Ranking minibinder variants against a secreted protein from Enterobacterales

The target was a secreted protein from Enterobacterales, or possibly one domain of it.

Target sequence: MIALLFLCAPMVLFAKNHTPAQIIQMINDKGARRVVAELYANDSDESEWWNHVIPEISKGTQAWLAVASALEPGVDASTAEDLKAALSNAIPHNPSGVLAILNDEKPLLTIEQVCAFANFPETEAESNKLYVESIREMFKVKSPKGKRCLAVMIATVENSVPFDKDI

Starting binder: MTEEEKLVEENKDKIKEYLERIKKGDAEAIDEVFDYLFEILAQQESYRKKSKHGQLKALAKAVRASPEMAE

Predicted structure:
């Protein structure tokens, strides 16, 4: 009786979501482009891309940041924007971890693109909170990469337009 | 020189005290100097009159002008 209900619940969860290690293995087996396409699942509301992968990358844990780096060769257009946004959101949670996967030689995951706040907050309050928190946490990172990222953040804010414009 | 640069310059001695604590390994001084920059901005009537966006830009300028960024 109780064991049957327990088995049903884990089976549903396991069937939808992969671990970081499983995603890395899938990429090694069939390439990042195919794995991104499978996770994205034609942009369905129930896709693992939207409901698991992007939210987990946004939390900034080391394992999921490694997934983000491995996925980069496979993203395009919409998925490229999603990946950049997730990494911008990860900055206040793990600034050093995000910097570690950024490289100016990369096509997408560069300091100039990720540190320029690629995320899409819904309100001005969310946007300002993300800016302030990201700047404060990056201020604590004293490396050359951290200083460059902070400079990009500051320049982006200084050159930004109002979230709400007066007309 | 911007208002933010002038304000940071006027408070340079206090900021320098935080920098000396940071050099001695006081990790709390990093957060305190950032909070201090926010505090001195917030005391200015010109800052308080700005829109939320304008206040964000003023904070960015004050961080740029901070001695923390110049070694």
């Amino acid at each position: 009786m109780i064991a049957l209900l327990f088995l049903c619940a884990p089976m549903v969860l396991f069937a939808k979501n992969h671990t970081p290690a499983q995603i890395i293995q899938m990429i090694n087996d069939k390439g990042a482009r195919r794995v991104v396409a499978e996770l994205y699942a034609n942009d369905s509301d129930e896709s693992e891309w939207w409901n698991h992968v992007i939210p987990e990358i946004s939390k900034g844990t080391q394992a999921w940041l490694a997934v983000a780096s491995a996925l980069e060769p496979g993203v395009d257009a919409s998925t490229a924007e999603d990946l950049k946004a997730a990494l911008s959101n990860a900055i206040p949670h793990n600034p050093s971890g995000v910097l570690a996967i950024l490289n100016d030689e990369k096509p997408l995951l560069t300091i100039e693109q990720v540190c320029a706040f690629a995320n899409f907050p819904e309100t001005e309050a969310e946007s300002n909170k993300l800016y302030v928190e990201s700047i404060r946490e990056m201020f604590k990172v004293k490396s050359p990469k951290g200083k460059r990222c902070l400079a990009v953040m500051i320049a982006t804010v200084e050159n930004s337009v109002p979230f709400d414009k007066d007309i | 020189m911007t208002e933010e640069e002038k304000l940071v310059e006027e408070n340079k001695d206090k900021i320098k005290e935080y920098l000396e604590r940071i050099k001695k390994g006081d990790a709390e001084a990093i957060d305190e100097v950032f909070d201090y920059l926010f505090e001195i901005l917030a005391q200015q009537e010109s800052y308080r009159k700005k829109s939320k966006h304008g206040q964000l830009k003023a904070l960015a300028k004050a961080v740029r002008a901070s001695p923390e960024m110049a070694e």

All structures were modelled, and each verdict of stronger, weaker or unchanged binding came from computation rather than measurement.

1. The first round changed the binder's F to A at position 34 and M to L at position 69, and predicted affinity fell sharply. F34 had rested against target I135, R136 and F139, with M69 also touching F139. The variant could not be placed reliably. Losing a large ring from this patch was a plausible cause, though the two mutations were not separated.

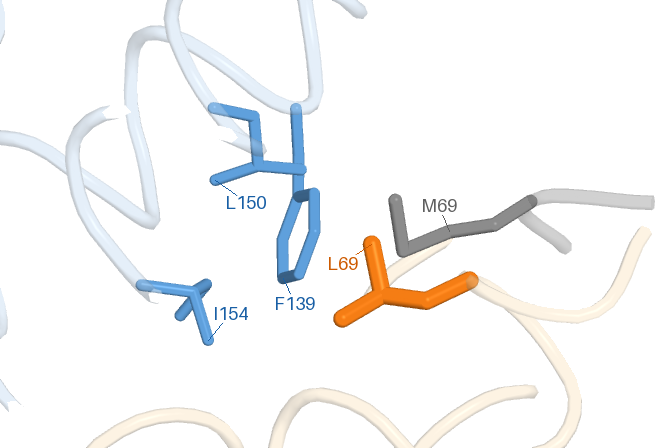
M to L at position 69 near target F139, L150 and I154, with the old side chain gray, the new one orange and target residues blue. Throughout, dashed lines are the polar contacts of just the one model drawn; the text goes by what most predictions agree on, which may be fewer bonds.

2. With H to M at position 53 and K to Y at position 57, predicted affinity dropped far below that of the start. H53 had hydrogen-bonded to target S160, and K57 to the backbone of target E158. No dependable complex emerged, perhaps because the replacements could not reproduce those polar contacts.

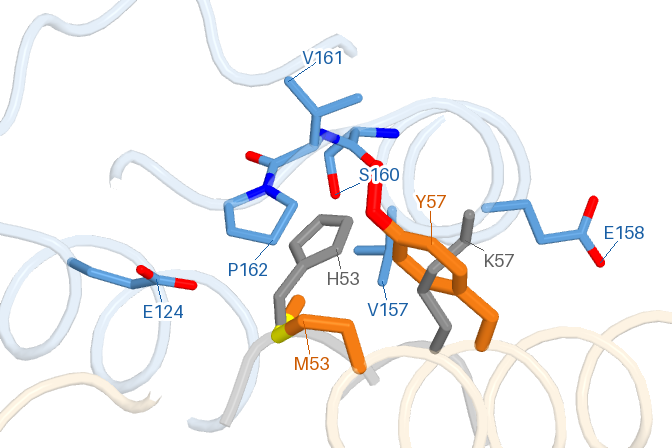
H to M at position 53 and K to Y at position 57, beside target E158, S160, V161 and P162.

3. Next came A to L at position 27, K to E at position 52 and E to K at position 68. Predicted affinity fell steeply. A27 had no consistent partner, K52 only grazed target E124 and N128, and E68 grazed target F139 and K142. The charge reversals may have caused repulsion near E124 and K142, but the variant's placement was too uncertain to tell.

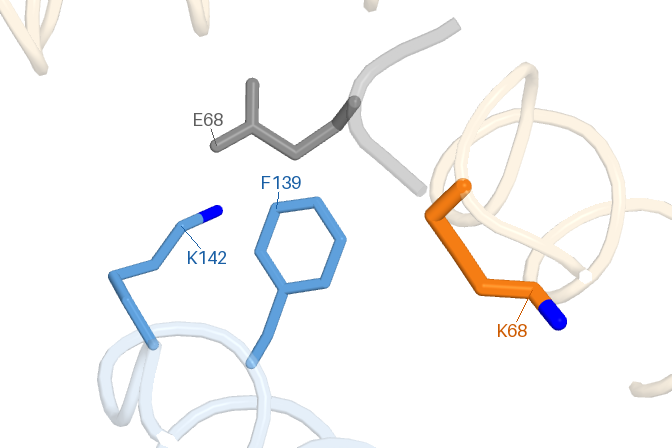
E to K at position 68, overlaid on the starting pose near target F139 and K142.

4. Combining D to Y at position 31, L to Y at position 56 and M to F at position 69 greatly lowered predicted affinity. Tyrosine could not keep D31's salt bridges to target R136 and K140, and may have been too bulky where L56 had met target Y131 and V157. Without a trustworthy model of the complex, these remained inferences.

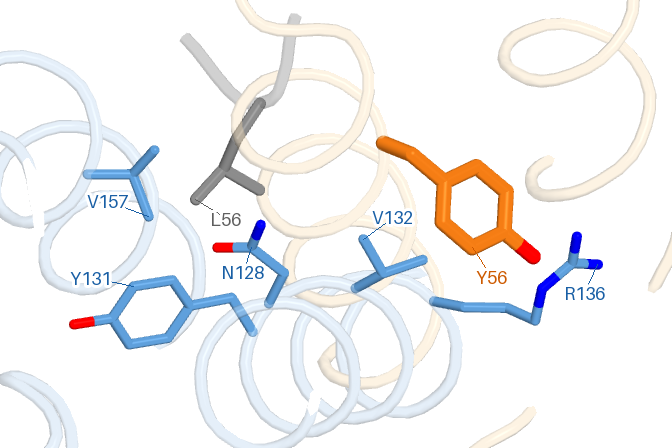
L to Y at position 56, overlaid on the starting pose near target Y131, V132 and V157.

5. This round tried D to Y at position 31, F to Q at position 34 and M to L at position 69. Again predicted affinity fell a long way, leaving the start as the current lead. The binding mode was unresolved, possibly because target R136 lost both an acidic partner and the ring beside it.

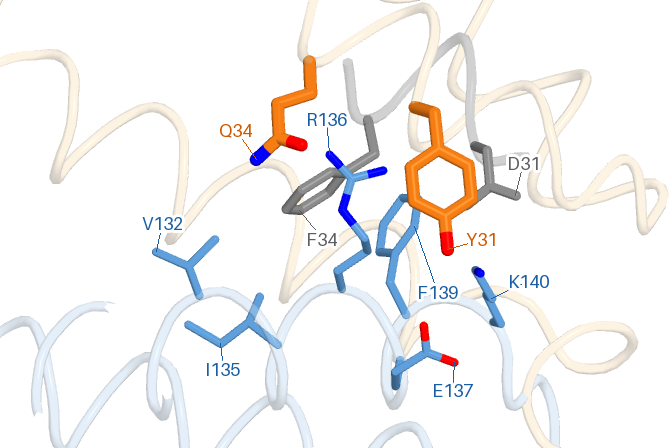
D to Y at position 31 and F to Q at position 34, overlaid on the starting pose near target I135, R136, F139 and K140.

6. After I to V at position 30 and S to V at position 66, predicted affinity rose sharply, and this variant became the current lead. I30 had touched target K140, whereas V30 also reached F139. In a binder loop, V66 brushed target F139 where serine had made no lasting contact. More hydrophobic cover around that ring may have helped, but neither mutation could be credited alone.

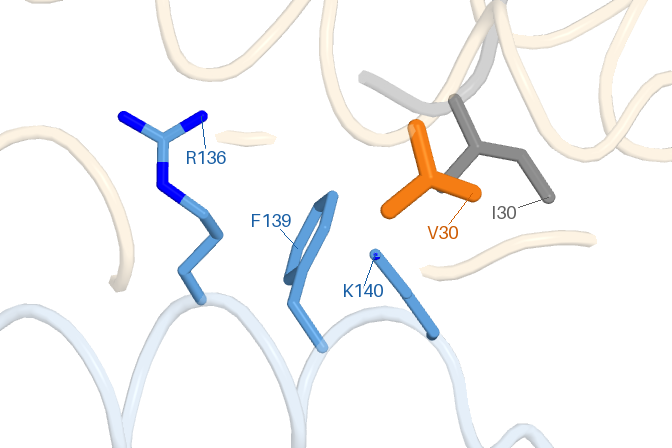
I to V at position 30, with target R136, F139 and K140.

7. Three mutations followed: F to L at position 38, L to F at position 59 and A to V at position 60. Predicted affinity rose, and all were carried forward. L38 kept target V132 and added K129, while V60 kept target V157 and added I154. However, F59 lacked the contact that L59 had made with V132, and binder D31 lost its salt bridge to target R136. These mixed changes did not clearly explain the gain.

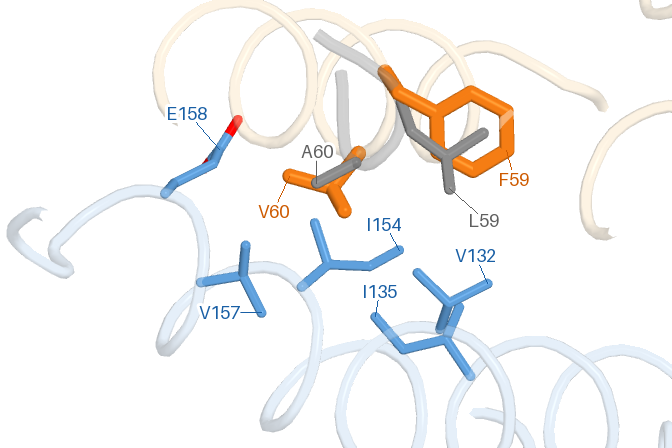
A to V at position 60 and L to F at position 59, near target V132, I135, I154 and V157.

8. Reverting L to F at position 38 and V to A at position 60 raised predicted affinity further, giving a new current lead. F38 and A60 each had fewer partners, but F59 now lay against target V132, and D31 regained target R136 as binder D35 lost it. The design differed from that of round 6 only at position 59, so the two successive gains favored phenylalanine over leucine there.

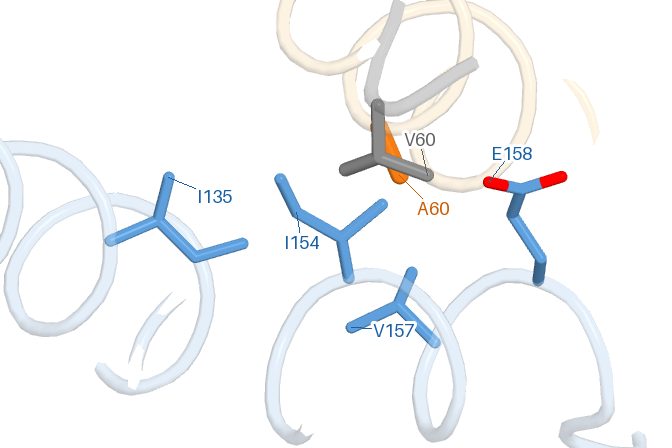
V to A at position 60, with target I135, I154, V157 and E158.

9. Changing K to E at position 6 and E to A at position 68 left predicted affinity about level, and the current lead stayed. Position 6 had no regular target contact in either form. A68 gave up E68's contact with target F139, and binder M69 came away from target L150 and I154, suggesting that these tail contacts mattered little.

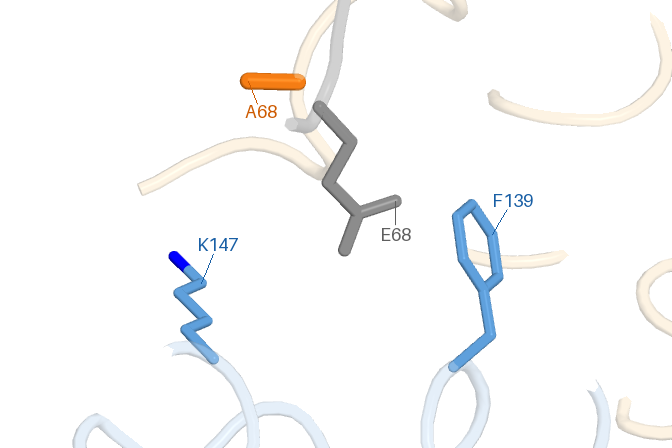
E to A at position 68, near target F139 and K147.

10. The pair G to T at position 25 and K to N at position 52 brought a large fall in predicted affinity. The contacts offered little explanation: T25 newly skimmed target K142, and N52 touched target E124 and N128 as lightly as lysine had. The loop may have needed glycine's flexibility, or a positive charge near E124 may have been useful.

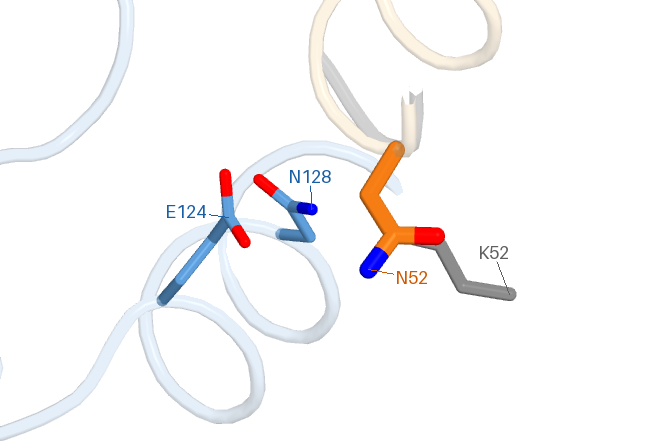
K to N at position 52, beside target E124 and N128.

11. When K to T at position 52 accompanied H to F at position 53, predicted affinity fell heavily. T52 gained a hydrogen bond to target E124, and F53 lay against target E124, S160, V161 and P162. Gone were H53's hydrogen bonds to S160 and the V161 backbone, which a phenyl ring cannot make. That loss, the missing lysine charge or both could have outweighed the new contacts.

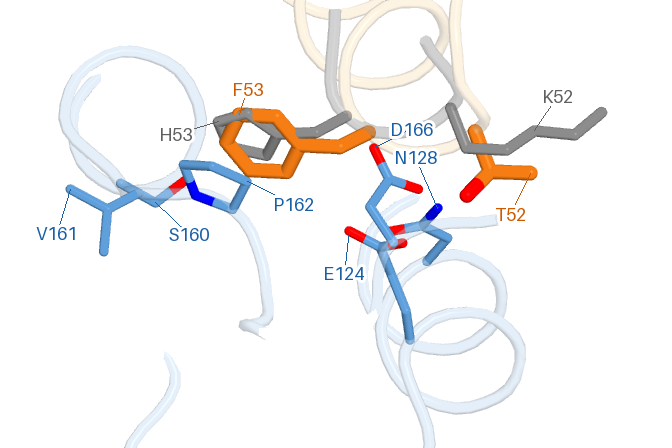
H to F at position 53 and K to T at position 52, with target E124, S160, V161 and P162.

12. This variant carried H to E at position 53, L to F at position 56 and A to I at position 60. Its predicted affinity was far lower, and no reliable binding arrangement was found. It removed the histidine that bonded to the target's S160 loop and enlarged two residues facing target V157, which may have crowded that surface.

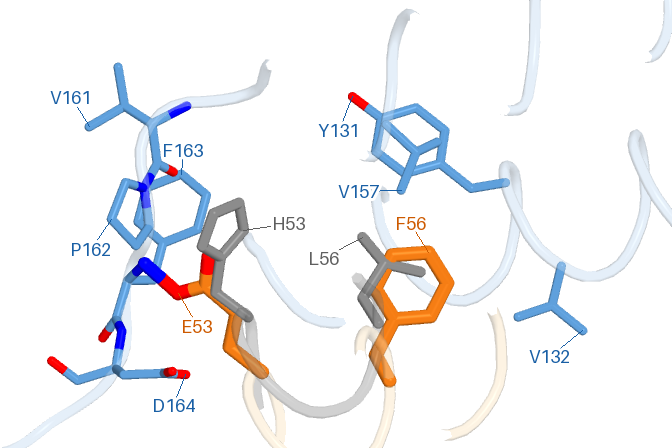
H to E at position 53 and L to F at position 56, near target Y131, V157, V161 and P162.

13. Mutating K to E at position 52 and A to V at position 60 sent predicted affinity sharply down. E52 sat close to the similarly charged target E124. V60 reached beyond target V157 to I154 and E158, while binder H53 lost its bond to the target V161 backbone and F59 left target I135. Repulsion seemed a likely contributor, since V60 had been tolerated in round 7, albeit in a different background.

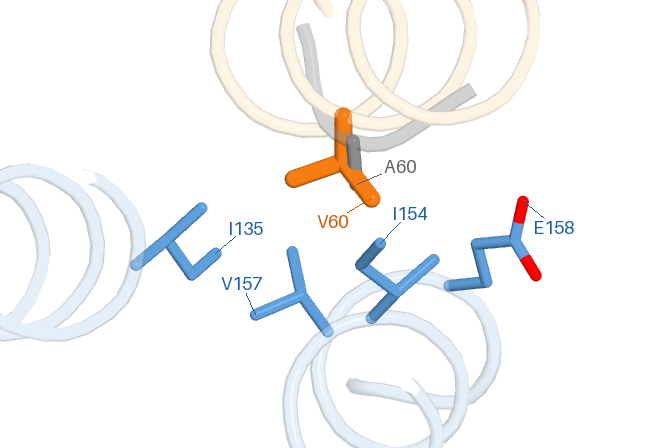
A to V at position 60, beside target I135, I154, V157 and E158.

14. With E to Q at position 68 and M to A at position 69, predicted affinity hardly moved, and neither was kept. Q68 still touched target F139, but A69 lost methionine's contacts with target F139, L150 and I154. M69 therefore looked dispensable here, which pointed toward the loss of F34 as the larger problem in round 1.

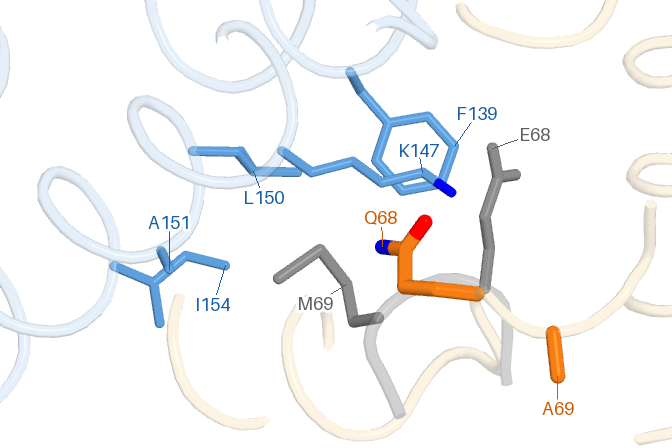
E to Q at position 68 and M to A at position 69, with target F139, L150 and I154.

15. The next set was F to D at position 38, M to V at position 69 and E to L at position 71. Predicted affinity plunged. D38 traded the ring's contact with target V132 for a salt bridge to R136, V69 retained only target F139, and L71 exchanged a salt bridge to target K147 for contacts with L150 and A151. The binder shifted, and its V30 left target F139 and K140. A charge at hydrophobic position 38 may have driven that move.

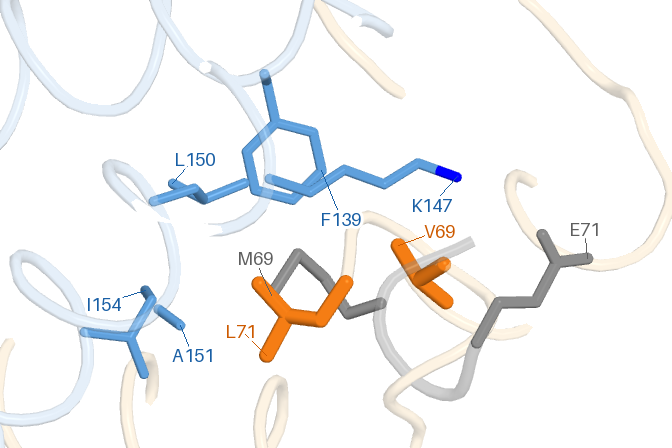
M to V at position 69 and E to L at position 71, near target F139, K147, L150 and A151.

16. Substituting K to N at position 57 and R to K at position 64 lowered predicted affinity. K57 had lain against target E158 and bonded to its backbone, whereas N57 made hydrogen bonds to target V157, E158 and S160. K64 preserved arginine's contact with target I154 and its salt bridge to E158. The contacts did not readily account for the decline.

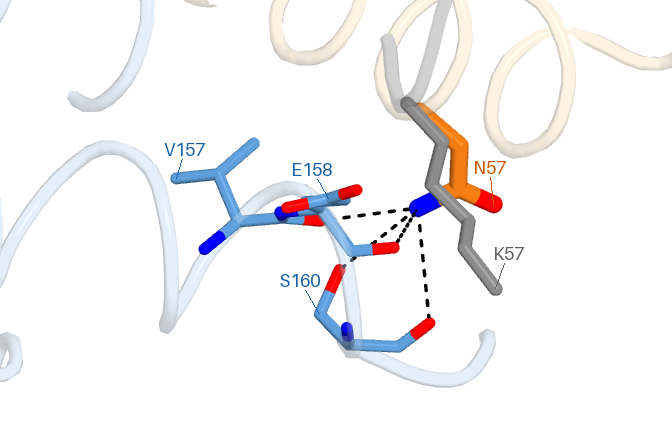
K to N at position 57, beside target V157, E158 and S160.

17. Together, F to V at position 38 and F to D at position 59 produced a steep fall in predicted affinity. Both rings had covered target V132, and F59 had also reached target I135. The variant had no credible docked position, plausibly because a shorter side chain and a carboxylate suited this nonpolar patch poorly.

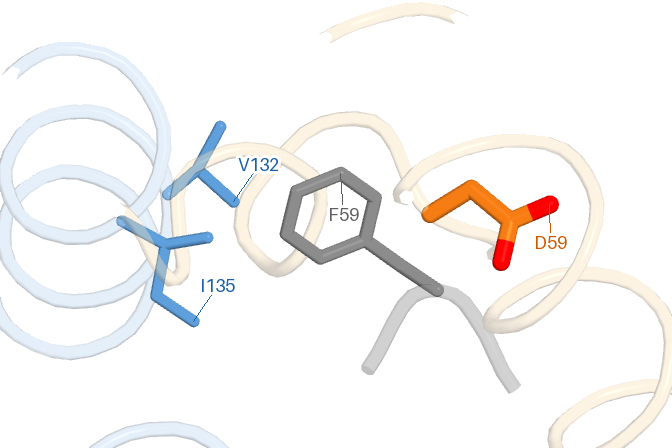
F to D at position 59, overlaid on the current lead's pose near target V132 and I135.

The best design overall came from round 8, with predicted affinity far above the start. It carried I to V at position 30, L to F at position 59 and S to V at position 66.

Final binder: MTEEEKLVEENKDKIKEYLERIKKGDAEAVDEVFDYLFEILAQQESYRKKSKHGQLKAFAKAVRAVPEMAE

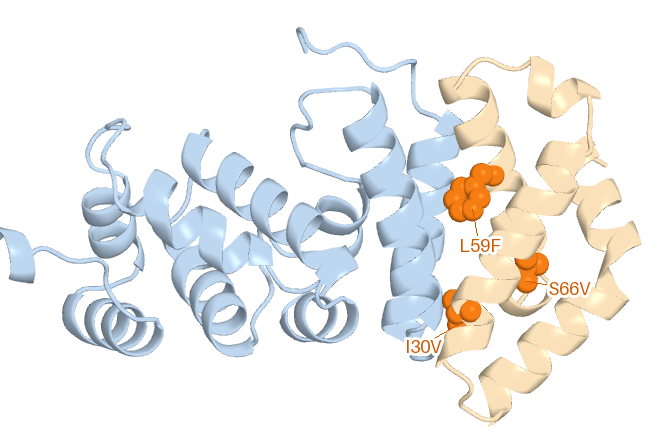
The whole final complex, with the target pale blue, the binder pale orange and side chains that differ from the start as orange spheres.

The predictions favored a hydrophobic face built from the binder's second and fourth helices: aromatic F34, F38 and F59 over target V132, I135 and F139, with leucine at 56 and a small alanine at 60 against target V157. Valines at 30 and 66 were favored as a pair near target F139. Around this core, the best design kept acidic D31 by target R136 and K140, hydrogen-bonding H53 at target S160 and V161, and long basic K57 and R64 by target E158. Binder positions 68 and 69 appeared more forgiving.

Because mutations came in groups, the individual warnings remained inferences. The predictions argued against acids at 38 or 59, giving up lysine at 52, replacing F34 or H53, and placing aromatics at 56. Extra hydrogen bonds or salt bridges alone did not ensure higher predicted affinity.